# Editing a nanobody against an LprI-like domain from Vibrio ezurae

The target is a lysozyme inhibitor LprI-like N-terminal domain-containing protein from Vibrio ezurae, possibly a single domain of it: MGMNDCYAKEYQSWDSELNRAYNALGGSNNEGLKIAQRDWIRFRDSQLNYLKAEFDNRQGTKWILEYDVLRNRLIKEQVERLQIIYHTDN

The starting binder is a nanobody (VHH) of 114 residues: QVQLVETGGGLVQPGGSLRLSCTASGFTIIFYPMTWYRQAPGKQRELVAVIDAIDDDTNYTDSVRGRFTISRDNTKNMVYLQMNSLKPEDTAVYYCNVGYTYSWGQGTQVTVSS

The predicted pose of the binder on its target:
């Protein structure tokens, strides 16, 4: 089992948790949450796009792994942030 | 794994309409900007339409604005491209994509011909 497969499976798990946490707080019917999530998505994409642009100018697979690590870290942190809010509101 | 599967292409007369579908798996589409691209023979792949994550704000390349509509169904994890008033210059293979991934499907052929 390669490291890329582990990162992809981990990401899919965090993606499912993110969707569940988002919807548990009211999802797109909760306007404040919608704005916060949109802003987080724009932050996530700026970080990943910058790293991708740096890697497109380089050789080797090390940069692909660092991209996967950052991608997992970003989504995990947002899941945890929403879980804090969710416990506080309930 | 991320997969994107395009369907709904076909042969249509000028002025006709088609609706393309993109089935996404391996990720939740509401959290990602989703894009339709097209590629005509011998040309570079070009952006057609984008729908923003969360907000459903849309943008289009000038040649399709007012004729094409991108939309999505988050419960089915699907993205659509409604194409109206089709012209011969719209003939291409159409692809959907999520912007930060390297994954591309086979696309779906749209041919606008008398």

Residues are numbered sequentially along each chain, without an antibody numbering scheme. Every structure and every effect on binding described here comes from computational prediction, and none is measured.

The site is largely helical. In the binder's CDR1, T28 hydrogen bonds to target D15, and Y32 to target Y11. Binder F31 lies against target L18, N19, Y22, Q37 and I41, with a backbone hydrogen bond to R44. In CDR2, A53 and I54 rest on target I41, and D55 pairs with target R38. From CDR3, Y100 leans on target R71. Each mutant is built on and compared with the reference, the best design up to that point.

## 1. Positions 26, 28, 31 and 53

The edits are G to Q at position 26, T to R at 28, F to D at 31 and A to Y at 53. Their predicted outcome is a large loss of binding. The mutant cannot be placed reliably on the target, so its contacts are unknown. A carboxylate replaces the ring that lay on target L18, Y22 and I41, and bulky side chains replace small ones beside D15 and I41. Any of these could be responsible, and none is kept.

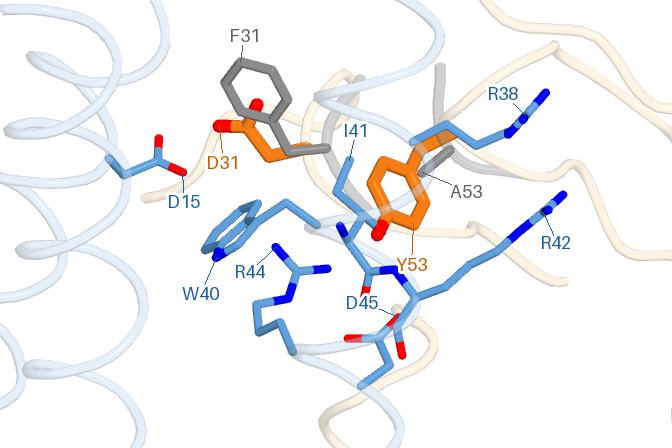
F to D at position 31 and A to Y at 53, laid onto the earlier pose near target D15, R38, I41 and R44, with old side chains gray, new ones orange and target residues blue. Here and below, any dashes link polar atoms that lie close in one sampled model; the text counts only contacts that most of the models share.

## 2. Positions 28, 99 and 100

This mutant combines T to N at position 28, G to E at 99 and Y to M at 100. In a word, the prediction is better. Binder N28 retains the threonine's bonds to target D15 and adds one to N19, as suits an amide that both donates and accepts hydrogen bonds. Binder M100 rests on target Y11, whereas the tyrosine rested on R71, and E99 only grazes target N49. The credit cannot be divided, and all three edits enter the reference.

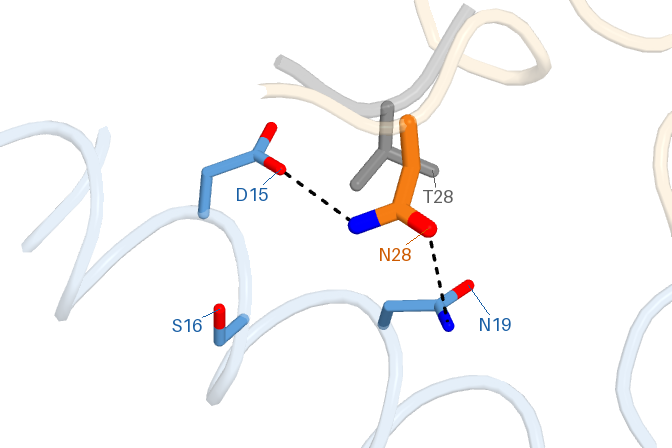
T to N at position 28, with target D15, S16 and N19.

## 3. Positions 32, 54 and 101

Y to W at position 32, I to L at 54 and T to R at 101 are predicted to leave affinity about the same. Binder R101 reaches target I64 and Y67 and forms a salt bridge with D68, where threonine had no lasting contact. However, W32 gives up the bond to target D15, and N28 its bond to target N19. Binder L54 trades target K34 for Y22. Gains and losses may cancel, and the reference stands.

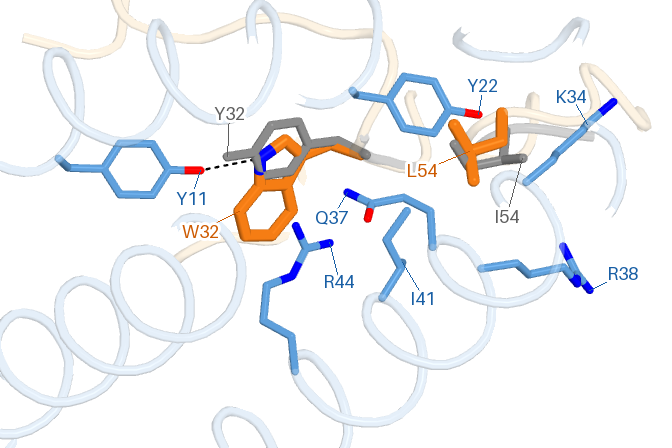
I to L at position 54 and Y to W at 32, with target Y11, Y22, K34, I41 and R44.

## 4. Position 27

F to L at position 27 makes the binder stickier toward the target in the model. Both side chains merely brush target D15, so local contacts do not explain the gain. Elsewhere, binder M100 now lies against target R71, which suggests that the smaller residue lets the loops settle differently. The edit is carried forward.

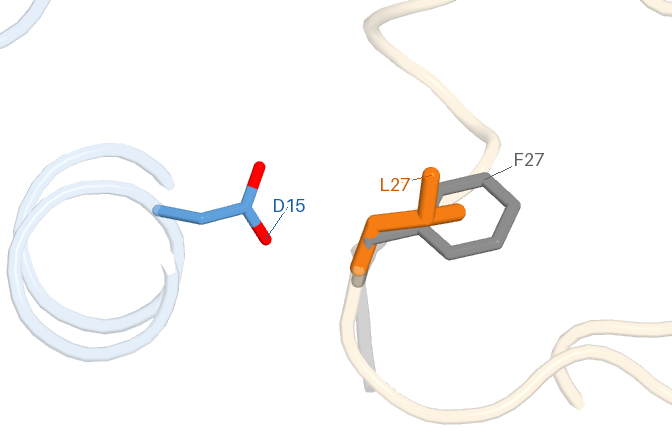
F to L at position 27, with target D15.

## 5. Position 101

With T to N at position 101, predicted affinity is preserved. Neither small polar residue makes a lasting contact with the target in this setting, which fits the lack of effect. The reference keeps T101.

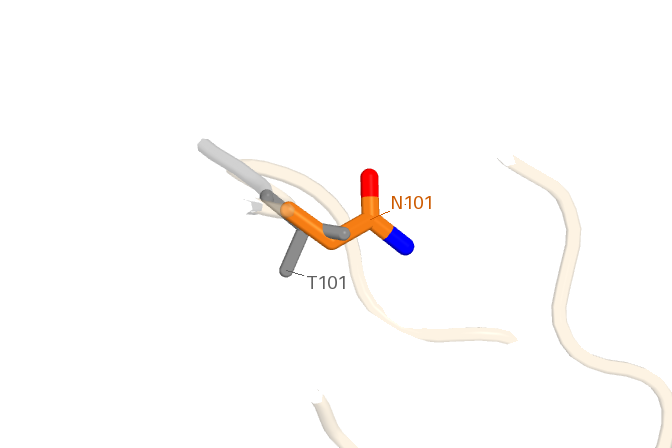
T to N at position 101, with no target residue near enough to be drawn.

## 6. Position 30

The computed outcome of I to P at position 30 is a loss of binding. The isoleucine lightly touches target N19, Y22 and S28, and proline loses these contacts, although binder Y32 now rests on target D15. Proline also restricts the backbone, which may matter directly beside binder F31. The isoleucine stays.

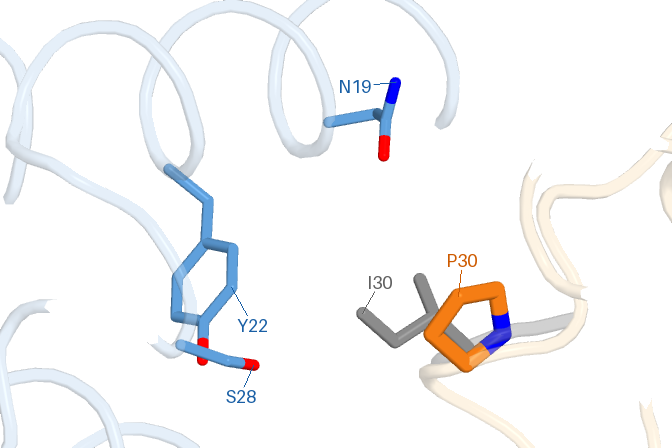
I to P at position 30, with target N19, Y22 and S28.

## 7. Position 31

F to E at position 31 is predicted to be far worse, and no dependable pose emerges. Because the edit is made alone, the loss belongs to this position. The phenylalanine covers a largely nonpolar patch around target L18, Y22 and I41. Glutamate probably cannot replace that packing, and burying its charge would be costly. The reference retains F31.

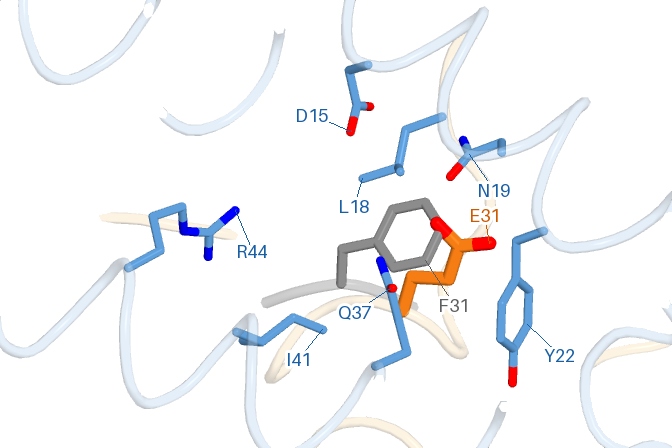
F to E at position 31, with target L18, N19, Y22, Q37, I41 and R44.

## 8. Position 26

G to N at position 26 registers as probably neutral for predicted affinity. Asparagine lies against target Q12, which glycine only skims, but this peripheral contact appears to add little. The edit is not adopted.

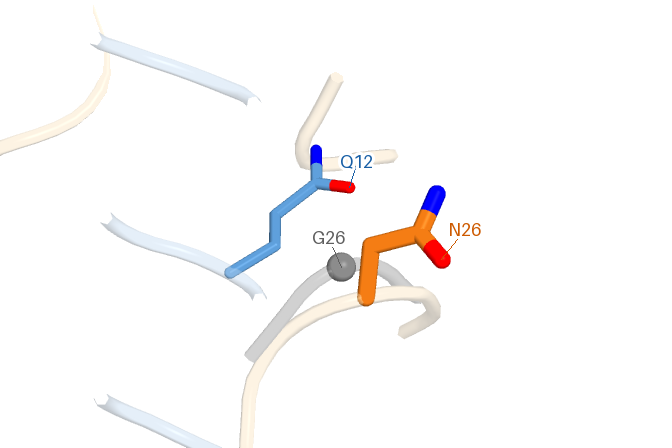
G to N at position 26, with target Q12.

## 9. Position 102

Y to Q at position 102 strengthens modelled binding. The tyrosine hydrogen bonds to target D68, while glutamine has no lasting partner, so the contacts do not account for the improvement. A hydrogen bond in a model is evidently not always worth preserving. Q102 joins the reference.

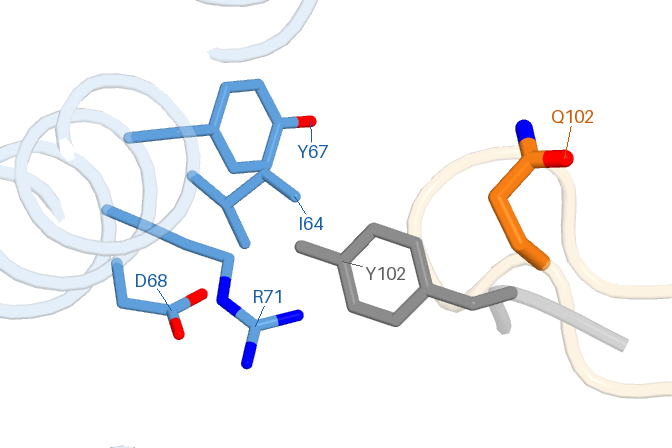
Y to Q at position 102, with target I64, Y67, D68 and R71.

## 10. Positions 27, 31 and 101

When L to G at position 27, F to Y at 31 and T to W at 101 are made together, predicted affinity falls steeply. The complex no longer has a trustworthy pose. The added hydroxyl may fit poorly in the patch around target L18 and I41, but glycine could also loosen CDR1, and tryptophan could crowd CDR3. All three edits are discarded.

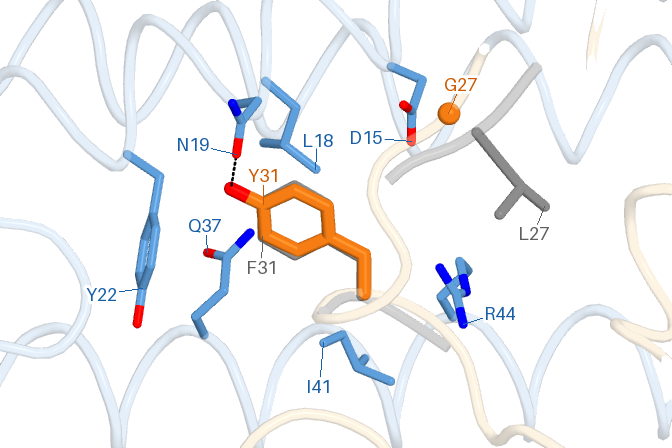
F to Y at position 31 and L to G at 27, with target D15, L18, Y22 and I41.

## 11. Positions 56, 99, 101 and 102

The edits are D to G at position 56, E to G at 99, T to N at 101 and Q to F at 102. Their predicted outcome is a gain in binding. Binder positions 101 and 102, previously disengaged, now meet the target: N101 hydrogen bonds to target K52 and rests on Y67, while F102 lies against Y11 and R71. An aromatic ring suits both a tyrosine and the flat face of an arginine. Binder M100 gains a backbone bond to target R71, and D55 a salt bridge with target K34.

Positions 56 and 99 have no steady contact before or after. Since N101 alone was neutral in mutant 5, its new contacts seem to depend on the accompanying edits, perhaps through a reshaped CDR3. All four are carried forward.

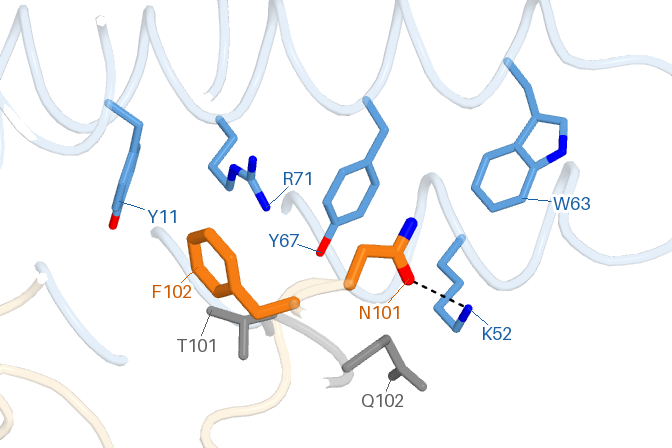
T to N at position 101 and Q to F at 102, with target Y11, K52, Y67 and R71.

## 12. Positions 31, 55 and 101

For F to L at position 31, D to G at 55 and N to K at 101, the prediction is much worse. No reliable placement is found. Leucine offers less surface than the ring, glycine cannot pair with target K34, and lysine puts a positive charge where asparagine bonded to target K52. These possible causes cannot be separated, and the reference is unchanged.

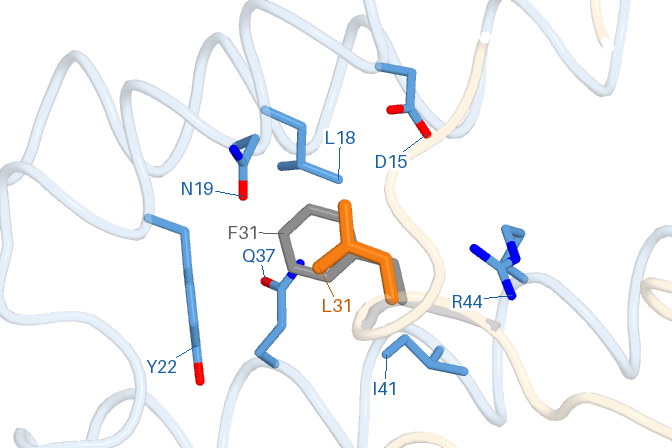
F to L at position 31, laid onto the earlier pose near target L18, Y22, Q37 and I41.

## 13. Positions 27, 33, 52 and 54

L to N at position 27, P to I at 33, D to N at 52 and I to E at 54 signal a large loss of predicted affinity. The pose is again uncertain. The edits remove the charge with which binder D52 pairs with target R38, and introduce one where binder I54 lay on target I41. Losing the proline, which skims target I41, R44 and D45, might also alter CDR1. None is retained.

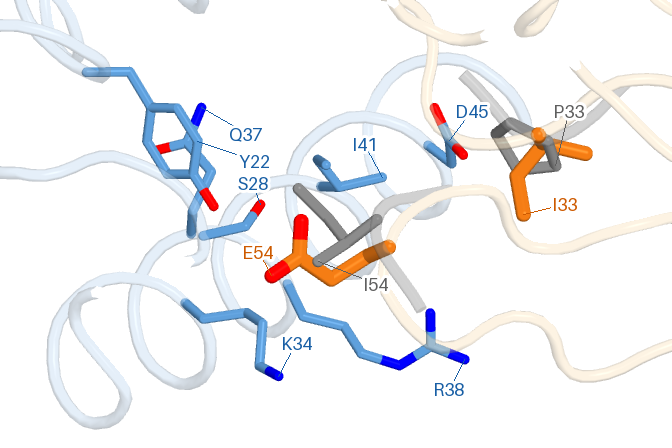
I to E at position 54 and P to I at 33, laid onto the earlier pose near target K34, Q37, R38, I41 and D45.

## 14. Positions 27, 100, 101 and 102

L to F at position 27, M to Y at 100, N to T at 101 and F to Y at 102 restore starting residues and leave the binder far less sticky in the model. Binder M100 fits among target Y11, R44, L48 and R71, with backbone bonds to Y67 and R71, whereas Y100 keeps only the packing on R71. Binder T101 disengages, and Y102 leaves target Y11 and R71 to bond with K52. Position 27 still only brushes target D15. The thinner CDR3 interface plausibly explains the loss, though no single edit is isolated. The reference stands.

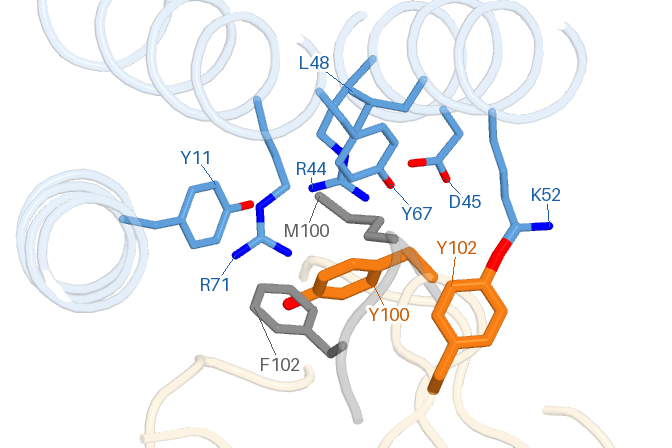
M to Y at position 100 and F to Y at 102, with target Y11, R44, L48, K52, Y67 and R71.

## 15. Positions 52, 54 and 101

With D to K at position 52, I to L at 54 and N to A at 101, computed affinity drops sharply. Charge reversal at binder position 52 removes the salt bridge with target R38. Binder A101 loses target K52 and Y67, and M100 loses target Y11. Binder L54 stays on target Q37 and I41 and also appeared in neutral mutant 3, so it is the less likely cause. The edits are dropped.

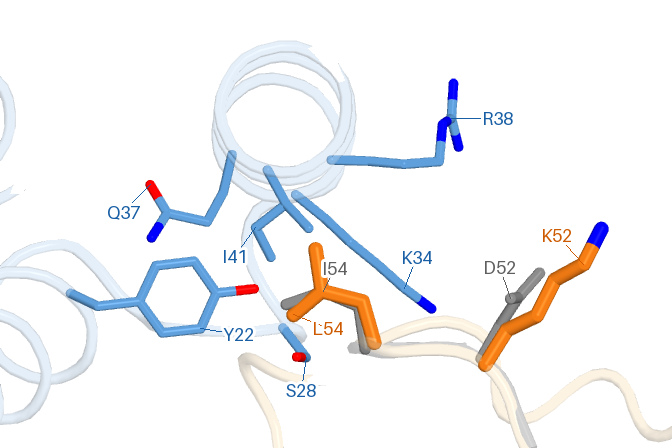
I to L at position 54 and D to K at 52, with target K34, Q37, R38 and I41.

## 16. Position 54

The predicted outcome of I to M at position 54 is no real change in binding. Methionine retains target K34, Q37 and I41, extends to Y22 and R38, and forms a backbone bond to R38. Meanwhile, binder D55 loses its salt bridge with target K34. The position seems to tolerate another nonpolar side chain without profiting from its reach, and I54 remains.

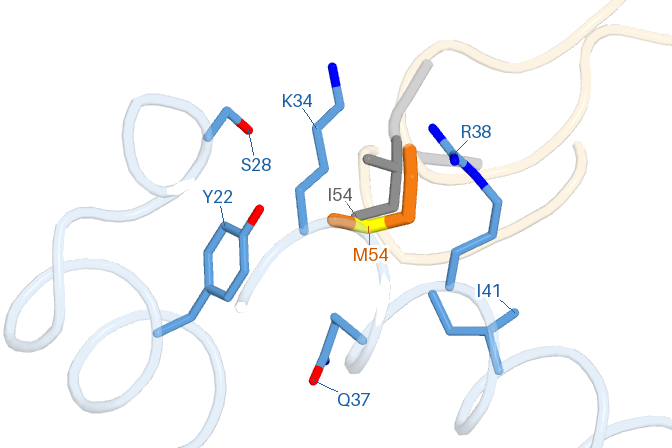
I to M at position 54, with target Y22, K34, Q37, R38 and I41.

## 17. Positions 27, 28 and 101

The combination of L to T at position 27, N to M at 28 and N to Y at 101 is predicted to be far worse. Binder T27 gains a hydrogen bond to target D15, but M28 loses the asparagine's bonds to D15 and N19 and merely rests on N19. Binder Y101 leaves target K52 and Y67 for Y11, from which M100 and F102 withdraw; F102 also loses target R71. The bulky ring may displace its neighbours, though the CDR1 edits could contribute as well. None is kept.

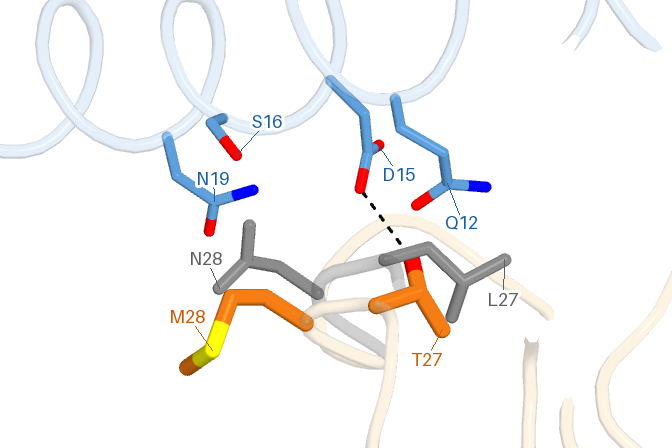
N to M at position 28 and L to T at 27, with target Q12, D15, S16 and N19.

## The final design and the demands of the site

The best design overall is mutant 11, predicted to bind far better than the start and with a confidently modelled interface: QVQLVETGGGLVQPGGSLRLSCTASGLNIIFYPMTWYRQAPGKQRELVAVIDAIDGDTNYTDSVRGRFTISRDNTKNMVYLQMNSLKPEDTAVYYCNVGMNFSWGQGTQVTVSS

It carries F to L at position 27, T to N at 28, D to G at 56, Y to M at 100, T to N at 101 and Y to F at 102. Position 99 has returned to glycine.

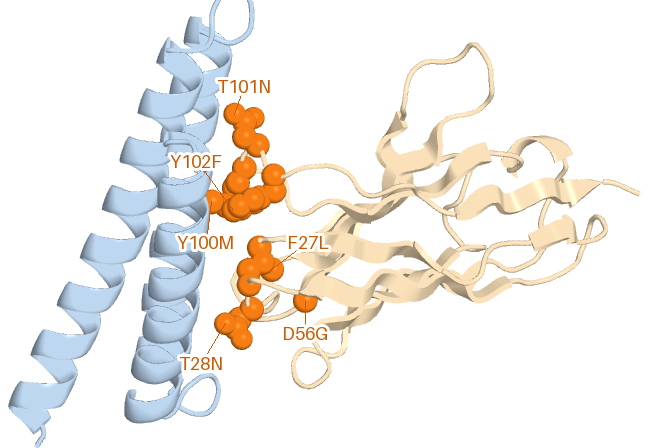
The final complex, with the target pale blue, the binder pale orange and side chains that differ from the start as orange spheres.

In CDR1, the predictions favor phenylalanine at position 31, against target L18, Y22 and I41. Every mutant lacking it loses its pose, although only glutamate is tested alone. Around it they favor leucine over phenylalanine at 27, a small hydrogen-bonding residue at 28 for target D15 and N19, and isoleucine over proline at 30. Binder Y32 supplies bonds to target Y11 and D15.

In CDR2, the favored arrangement is a nonpolar residue at 54 on target I41, flanked by aspartates at 52 and 55 that face target R38 and K34. In CDR3, it is flexible methionine at 100 among target Y11, R44, L48 and R71, asparagine at 101 for target K52, and phenylalanine at 102 on target Y11 and R71. Support for these choices comes mostly from combined edits.

The predictions argue most directly against glutamate at binder position 31 and proline at 30. More tentatively, they disfavor removing the CDR2 charges, placing a nonpolar residue at 28 or a large aromatic at 101, and restoring the CDR3 tyrosines. Added contacts, as at positions 26 and 54, do not by themselves improve predicted binding.